The site on this RNA-binding protein from Gemmatimonadota posed a problem of mixed chemistry. Its largely helical surface placed methionines and aromatic rings among hydroxyl groups and charges of both signs, so an antibody Fv had to cover nonpolar patches without stranding the polar groups beside them. All structures and binding changes described here were computational predictions, not experimental observations.

Target sequence: MPNGPDSPERLADLLTQFLKRSGIDARVKQAAVLEQWGALVGPQIAAVTRPLSITEDGTLFVAVRSHTWMSELTMMERELLASINRITGDKPIHRLRWTLMR

Starting Fv: VH: EVQLVESGGALVQPGRSLRLSCAASGFTFSNDTMHWVRQAPGKGLEWVSGIIGNGHMAGYADSVKGRFTISRDNAKNSLYLQVNSLRAEDTALYYCVKVDANPDGDDDWDGSFQYWGQGTLVTVSS VL: DIVMTQFPLSLPVTPGEPASISCRSSQSLVYSEGVSYLDWYLQKPGQSPQLLIYLGSNRASGVPDRFSGSGSGTDFTLKISRVEAEDVGVYYCMQTLRPRTFGQGTRLEIK

A model of the two together, with the target as the first chain:
């Protein structure tokens, strides 16, 4: 074994294990959706949307530029969720909720 | 004038595949979401699939998910539907449908099924 | 999926008389800003469907003003103030809030 818990590598390992056990790692992966939005949904959808927030129960709120785009995107909700959940790990986003941008 | 002309429908045996095409003209094809809607003989309308203007995201009805693939070639102004593992219940007239999804996100509504082709008939029979 | 249910399924009408077609959704079609995500279409014999009404109550371009749409939430009505021979066909409601689904259709006939 490497020497004790004082090493930076050992402390990073212990912190990683703690975050996984506490469920914080899953929430951090959910929040990454907001940062990676454009890569997850593609440039056309990113240009007409803005992700707002994610609830504890896995609801993602998204602002949409127009009623037309809201209607178009809701028909693709399952496919959008599949793309978004490529990065969410064990705590997926379960649903999208849409609102109009101001 | 917007024109949508479908093709590729045929009489086929169950389990076979077809590729339906829709040739579009009279508008900037790459801006608009396109759809396929079908109608079994003597029956009502059923939405099948839709694809956004740049082709990067699509949606499907549960009845066809995993068997059908929508695609588009914006250089050729063409919409496609690959229909695999065909079943008797897929027998229908397949319509190509255009909506005017404004890329700028204006408030005006243009998301209804405004333009329909004449349809192409797929018949699945042993 | 949102189920759309139309009443009646068959509607014989005397020319010049009014007609009314109902559409009920299994979920509210008002999601944001009070807008109802509901279209009405007419399919005349031998033709492709044509848009009549969008967002619950707005007439599409070229649609005569004898056609009107009303209602909100889960209950919607298409009215024709005076039926003409050219109005014969099948009327469909369609919701646009979720993956699109149609009502089963109302066949309007001249009796």
């Amino acid at each position: 074994m490497p020497n004790g818990p004082d090493s930076p590598e050992r402390l990073a390992d212990l912190l990683t294990q703690f975050l996984k056990r506490s469920g914080i790692d899953a929430r951090v992966k959910q929040a990454a959706v907001l940062e990676q939005w454009g890569a997850l949904v593609g440039p056309q959808i990113a240009a007409v949307t803005r992700p707002l927030s994610i609830t504890e129960d896995g609801t993602l709120f998204v602002a949409v530029r127009s009623h037309t785009w809201m209607s178009e995107l809701t028909m693709m909700e399952r496919e959008l969720l599949a793309s978004i959940n490529r990065i969410t790990g064990d705590k997926p986003i379960h649903r999208l909720r849409w609102t109009l941008m101001r | 004038e917007v024109q949508l002309v479908e093709s590729g429908g045929a009489l086929v045996q169950p389990g076979r595949s077809l590729r339906l095409s829709c040739a579009a003209s009279g508008f900037t094809f790459s801006n608009d979401t396109m759809h396929w809607v079908r109608q079994a003989p003597g029956k009502g309308l059923e939405w099948v699939s839709g694809i956004i203007g740049n082709g990067h995201m699509a949606g499907y009805a549960d009845s066809v998910k995993g068997r059908f693939t929508i695609s588009r070639d914006n250089a050729k102004n063409s919409l496609y539907l690959q229909v695999n593992s065909l079943r008797a219940e897929d027998t229908a007239l397949y319509y190509c449908v255009k909506v005017d999804a404004n890329p700028d996100g204006d408030d005006d509504w243009d998301g209804s099924f405004q333009y329909w082709g004449q349809g192409t008939l797929v018949t699945v029979s042993s | 999926d949102i189920v759309m249910t139309q009443f009646p399924l068959s509607l014989p009408v005397t020319p010049g008389e009014p007609a009314s077609i109902s559409c009920r959704s299994s979920q509210s079609l008002v999601y944001s800003e009070g807008v109802s995500y509901l279209d009405w279409y007419l399919q005349k014999p031998g033709q492709s469907p044509q848009l009549l009404i969008y967002l619950g109550s707005n007439r599409a371009s070229g649609v005569p003003d004898r056609f009107s749409g009303s209602g909100s939430g889960t209950d919607f009505t298409l009215k024709i103030s005076r039926v003409e021979a050219e109005d014969v066909g099948v009327y469909y409601c369609m919701q646009t809030l979720r993956p699109r689904t149609f009502g089963q259709g109302t066949r309007l006939e001249i009796k």

Numbering is sequential along each chain. Binder residues carry the prefix VH or VL, and unprefixed residues belong to the target. Each candidate was built from and compared with the parent, the best design up to that point.

## Candidate 1: VH 52

The replacement VH I52->W produced a large predicted loss. In the parent, this CDR-H2 isoleucine lay against Q44, I45, W69 and M76, a mostly nonpolar patch suited to a compact aliphatic group. The candidate could not be placed reliably on the target. The rigid indole was probably too large for the space, and isoleucine was retained.

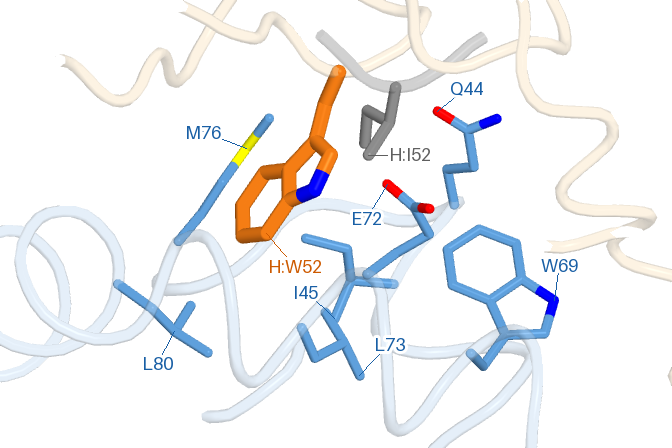
VH I52->W near target Q44, I45, W69 and M76, with the old side chain in gray, the new one in orange and target residues in blue. These views use one predicted model apiece and draw its polar contacts as dashes; the text goes by what most predictions agree on, which may be fewer bonds.

## Candidate 2: VH 110 and 111

Together, VH D110->E and VH G111->I caused a large loss in predicted binding. In CDR-H3, VH D110 had hydrogen-bonded to T68 through both backbone and side chain, while VH G111 only grazed T68 and E72. No dependable binding geometry emerged. A longer acid and a branched residue in place of glycine could each have distorted the loop, and the pair was discarded.

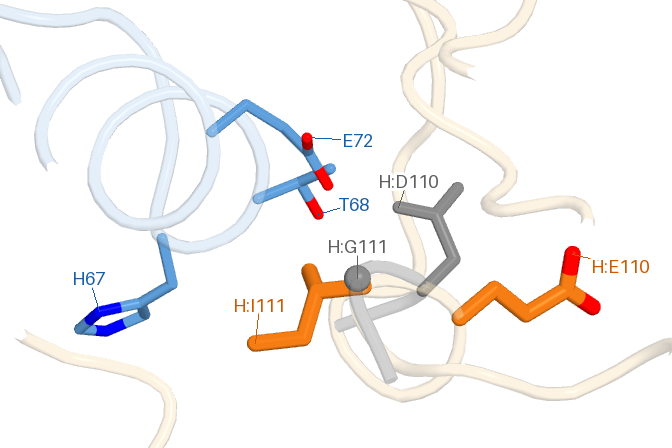
VH D110->E and VH G111->I beside target H67, T68 and E72.

## Candidate 3: VH 59 and VL 37

A predicted loss followed VH G59->P with VL Y37->F. The CDR-H2 proline packed against M75 and M76, which glycine had only brushed. In CDR-L1, phenylalanine preserved the ring contacts with M70 and S71 but lacked the hydroxyl that had bonded to H67. Elsewhere, VH I52 lost W69 and VL P99 lost M75. Proline's backbone constraint may have shifted these neighbors, but neither replacement could be blamed individually, and the parent stood.

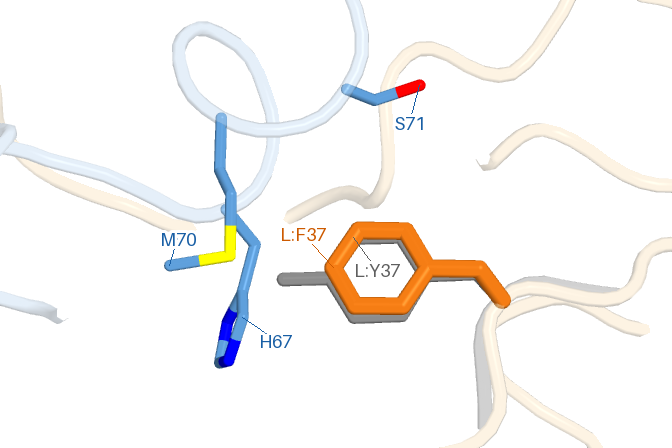
VL Y37->F with target H67, M70 and S71.

## Candidate 4: VL 98

VL R98->S left predicted binding essentially unchanged. The CDR-L3 arginine had formed a salt bridge with E77 while lying near the positive charge of R97. Serine had neither interaction and made only marginal contact with T74. The attraction and repulsion may have roughly cancelled, and the replacement was not adopted.

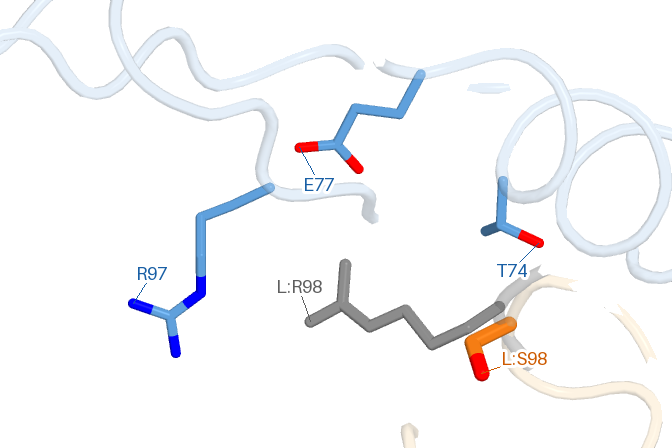
VL R98->S near target T74, E77 and R97.

## Candidate 5: VH 103 and VL 37

Combining VH P103->Y with VL Y37->S gave a predicted loss. The CDR-H3 proline had scarcely reached V48, whereas tyrosine rested against Q44. Serine at VL 37 made no persistent contact, giving up the bond to H67 and the packing on M70 and S71. VL Y31 took over from VL V35 in packing against H67. Removing the ring was a plausible cause, although losing proline could also have loosened CDR-H3. Neither replacement was kept.

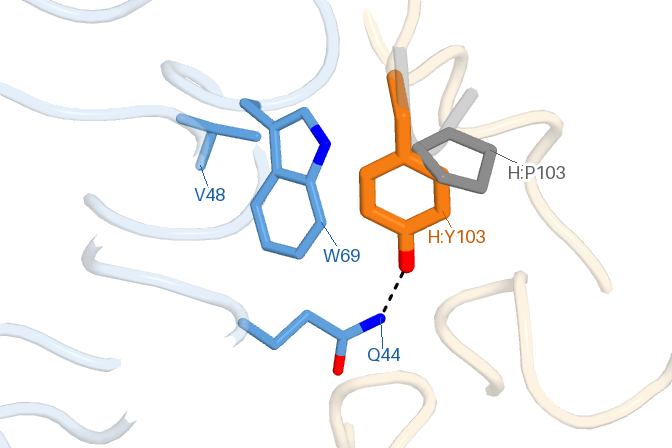
VH P103->Y among target Q44, V48 and W69.

## Candidate 6: VH 59 and 109

For VH G59->K with VH W109->L, the predicted loss was large. The CDR-H3 tryptophan had covered H67, T68 and S71, and the glycine had sat at the edge of M75, M76 and E79. The candidate's position on the target was uncertain. Leucine may have been too small to replace the indole, or lysine too bulky beside the methionines, and the parent was retained.

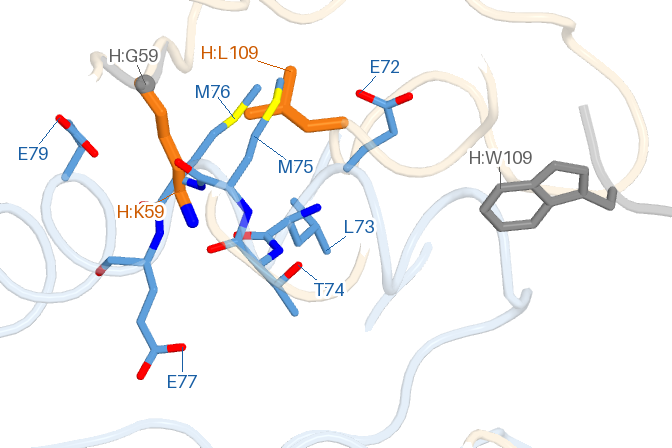
VH W109->L and VH G59->K, with the variant laid onto the parent's pose near target E72, M75, M76 and E79.

## Candidate 7: VH 111

On its own, VH G111->S resulted in a predicted loss. Serine packed on T68 and hydrogen-bonded to it, where glycine had made little contact. VL L55 also reached H67, VL T96 gained a bond to S71, and VL R98 moved away from R97. These apparently favorable changes did not explain the result. Since the isoleucine-containing candidate had also lost ground, the loop may have needed a conformation most accessible to glycine, which was kept.

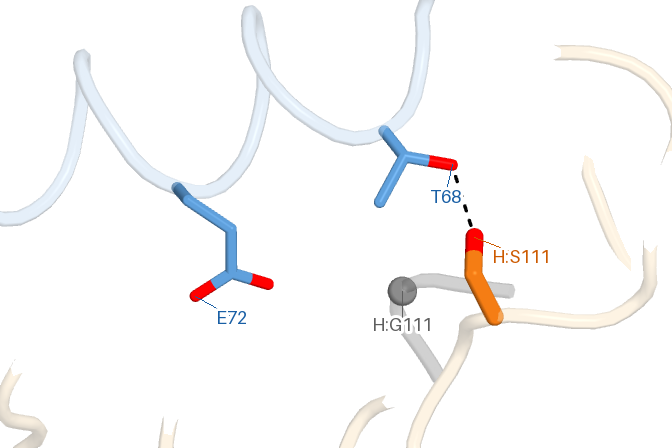
VH G111->S next to target T68 and E72.

## Candidate 8: VL 31

The replacement VL Y31->D led to a loss in predicted binding. This CDR-L1 tyrosine had packed against M70 and W98 and hydrogen-bonded to the backbone of W98. Aspartate retained only a faint contact with H67. A short, charged side chain apparently could neither cover the nonpolar patch nor reach the strand backbone, so tyrosine remained.

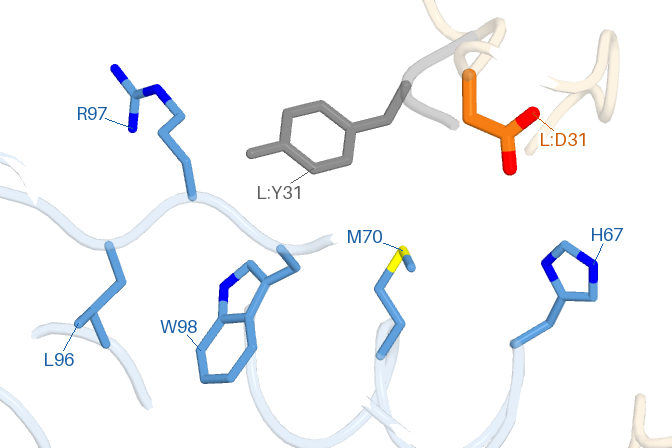
VL Y31->D with target H67, M70 and W98.

## Candidate 9: VH 110

A loss was predicted for VH D110->V. Valine preserved the backbone hydrogen bond to T68 but exchanged the side-chain bond for packing. New contacts from VL L55 to H67 and VL T96 to S71 did not compensate. Taken with the glutamate-containing candidate, this suggested that a short polar group suited the position, and aspartate was retained.

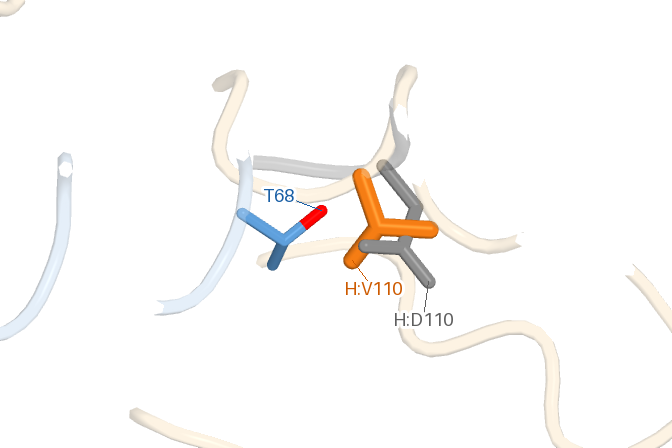
VH D110->V against target T68.

## Candidate 10: VH 106 and VL 32

With VH D106->E and VL S32->E, predicted binding stayed about level. Neither acid at VH 106 in CDR-H3 engaged the target consistently. In CDR-L1, serine had skimmed H67 and L100, while glutamate packed against T99 and hydrogen-bonded to it. A bond at this peripheral site may have been worth little in competition with water. The pair was not carried forward.

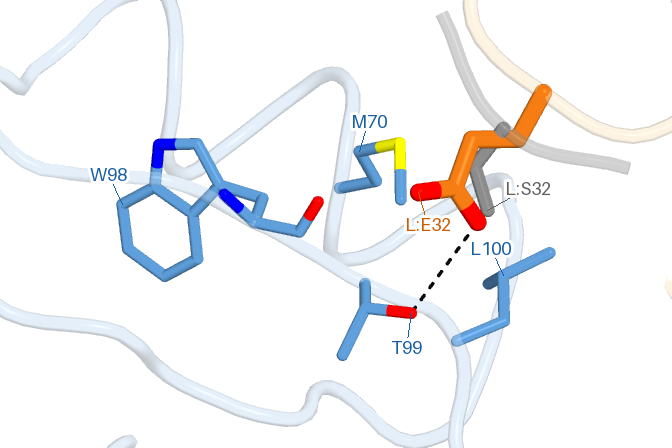
VL S32->E near target W98, T99 and L100.

## Candidate 11: VH 54 and VL 37

Pairing VH N54->D with VL Y37->F yielded a predicted gain. The CDR-H2 aspartate kept asparagine's packing and backbone bond with Q44 and added a side-chain bond to the Q44 backbone. Near the start of a helix, such a carboxylate could accept a bond from an exposed amide. Phenylalanine packed on H67 and S71, without the former hydrogen bond or M70 contact. VH I52 lost contact with W69, and VL R98 no longer lay close to R97.

Phenylalanine had also appeared in candidate 3, which made aspartate an attractive explanation, but neither was tested alone. Both entered the new parent.

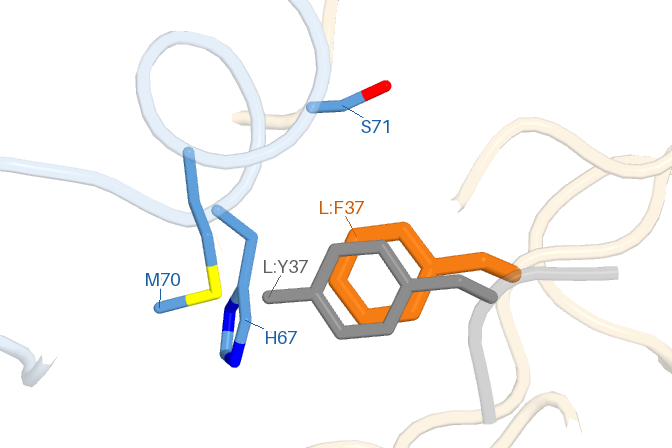
VL Y37->F beside target H67, M70 and S71.

## Candidate 12: VL 35

VL V35->T made no appreciable difference to predicted binding. Both residues packed against H67 from CDR-L1, and the threonine hydroxyl found no target partner. Their similar branched shapes probably mattered more than their polarity, and valine stayed.

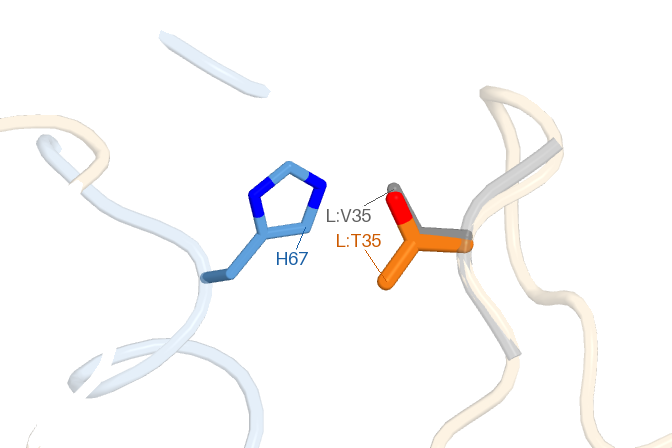
VL V35->T against target H67.

## Candidate 13: VH 58 and VL 97

The candidate carrying VH A58->I and VL L97->Y showed a predicted loss. Like alanine, the CDR-H2 isoleucine only skirted M76 and E79, and the CDR-L3 tyrosine kept leucine's backbone bond to T74. VH N31 gained a backbone bond to Q44, VH I52 regained W69 and VH V99 reached E72, while VH K65 stopped packing on R78. The contacts offered no clear cause, and both replacements were dropped.

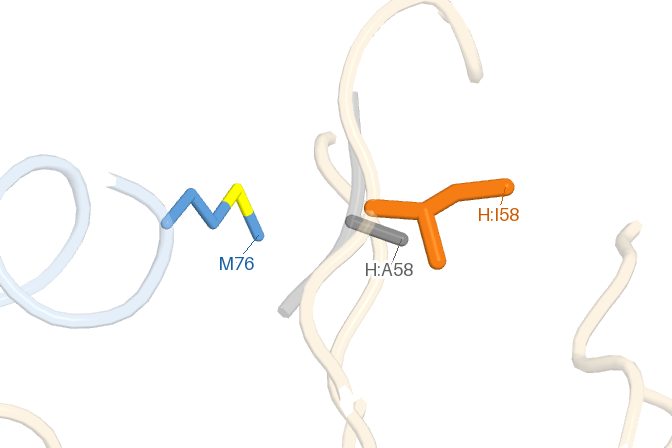
VH A58->I near target M76.

## Candidate 14: VH 58 and VL 98

A predicted gain accompanied VH A58->V with VL R98->K. Valine remained at the fringe of M76 and E79. Arginine had only a slight contact with T74 in this parent, and lysine lightly touched T74 and M75. Elsewhere, VH I52 and VH A101 gained packing on W69 and VH S30 formed a backbone bond to Q44, while VL R100 lost its bond to the S71 backbone. The benefit may have been indirect, through the seating of the VH loops, and could not be assigned to either replacement. Both were carried forward.

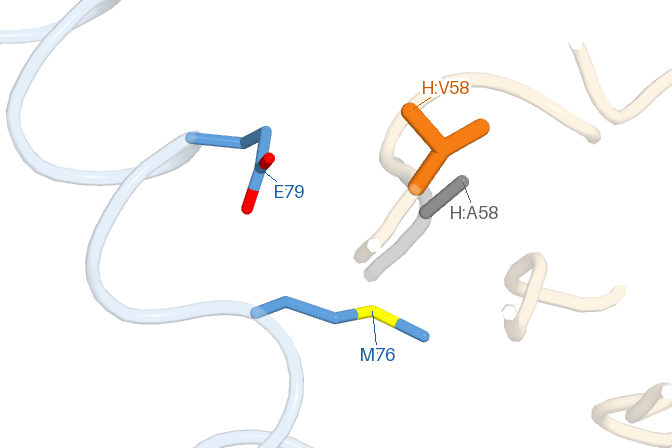
VH A58->V alongside target M76 and E79.

## Candidate 15: VH 105

The single replacement VH G105->S brought a predicted gain. Both residues made only glancing contact with R65. However, VH D108 gained a hydrogen bond to the H67 backbone, while VH N102 lost its backbone bond to W69 and VL P99 lost packing on T74. Serine may have biased CDR-H3 toward a better-fitting conformation, and it was retained.

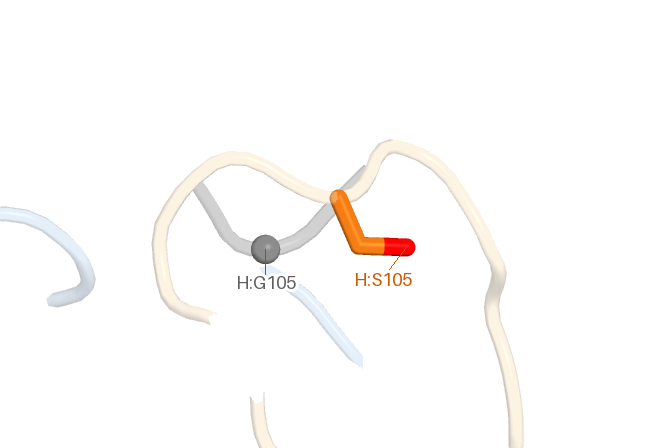
VH G105->S, with the old binder laid onto the new pose and no target residue close enough to be drawn.

## Overall design and site preferences

The best design was candidate 15, which carried VH N54->D, VH A58->V, VH G105->S, VL Y37->F and VL R98->K. It showed a large predicted gain over the starting Fv, and its interface was modelled with confidence.

Final Fv: VH: EVQLVESGGALVQPGRSLRLSCAASGFTFSNDTMHWVRQAPGKGLEWVSGIIGDGHMVGYADSVKGRFTISRDNAKNSLYLQVNSLRAEDTALYYCVKVDANPDSDDDWDGSFQYWGQGTLVTVSS VL: DIVMTQFPLSLPVTPGEPASISCRSSQSLVYSEGVSFLDWYLQKPGQSPQLLIYLGSNRASGVPDRFSGSGSGTDFTLKISRVEAEDVGVYYCMQTLKPRTFGQGTRLEIK

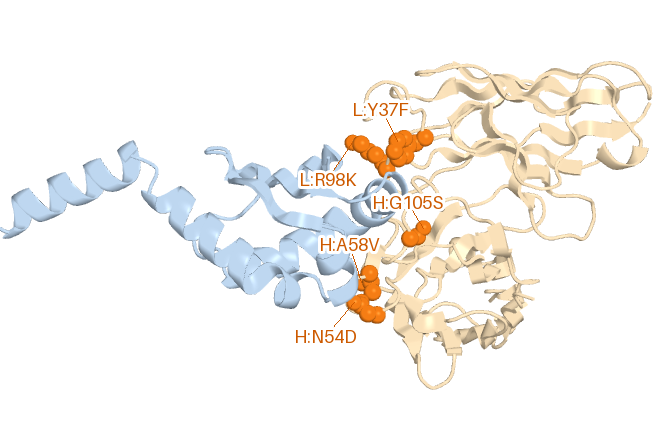
The whole final complex, with the target in pale blue, the binder in pale orange and side chains that differ from the start as orange spheres.

The predictions favored a compact aliphatic residue at VH 52 against I45, W69 and M76, and tyrosine at VL 31 against M70 and W98. Around H67, T68 and S71, they favored aspartate at VH 110 followed by glycine, with VH D108 supplying further hydrogen bonds. Paired replacements gave less direct support for tryptophan at VH 109, an aromatic ring at VL 37 and aspartate at VH 54 beside Q44. VH H35 and VL R100 at E72, VH D62 at R78, and VH M57 on the nonpolar helix faces also carried the modelled interface but were never varied.

The margins were more permissive: VL 35 accepted threonine, VL 98 did not need its salt bridge, and serine was favored over glycine at VH 105. The predictions argued against a bulky ring at VH 52, a short acid at VL 31, a nonpolar residue at VH 110 and a side chain at VH 111, with more tentative warnings against replacing VH G59 or shrinking VH W109 and the ring at VL 37.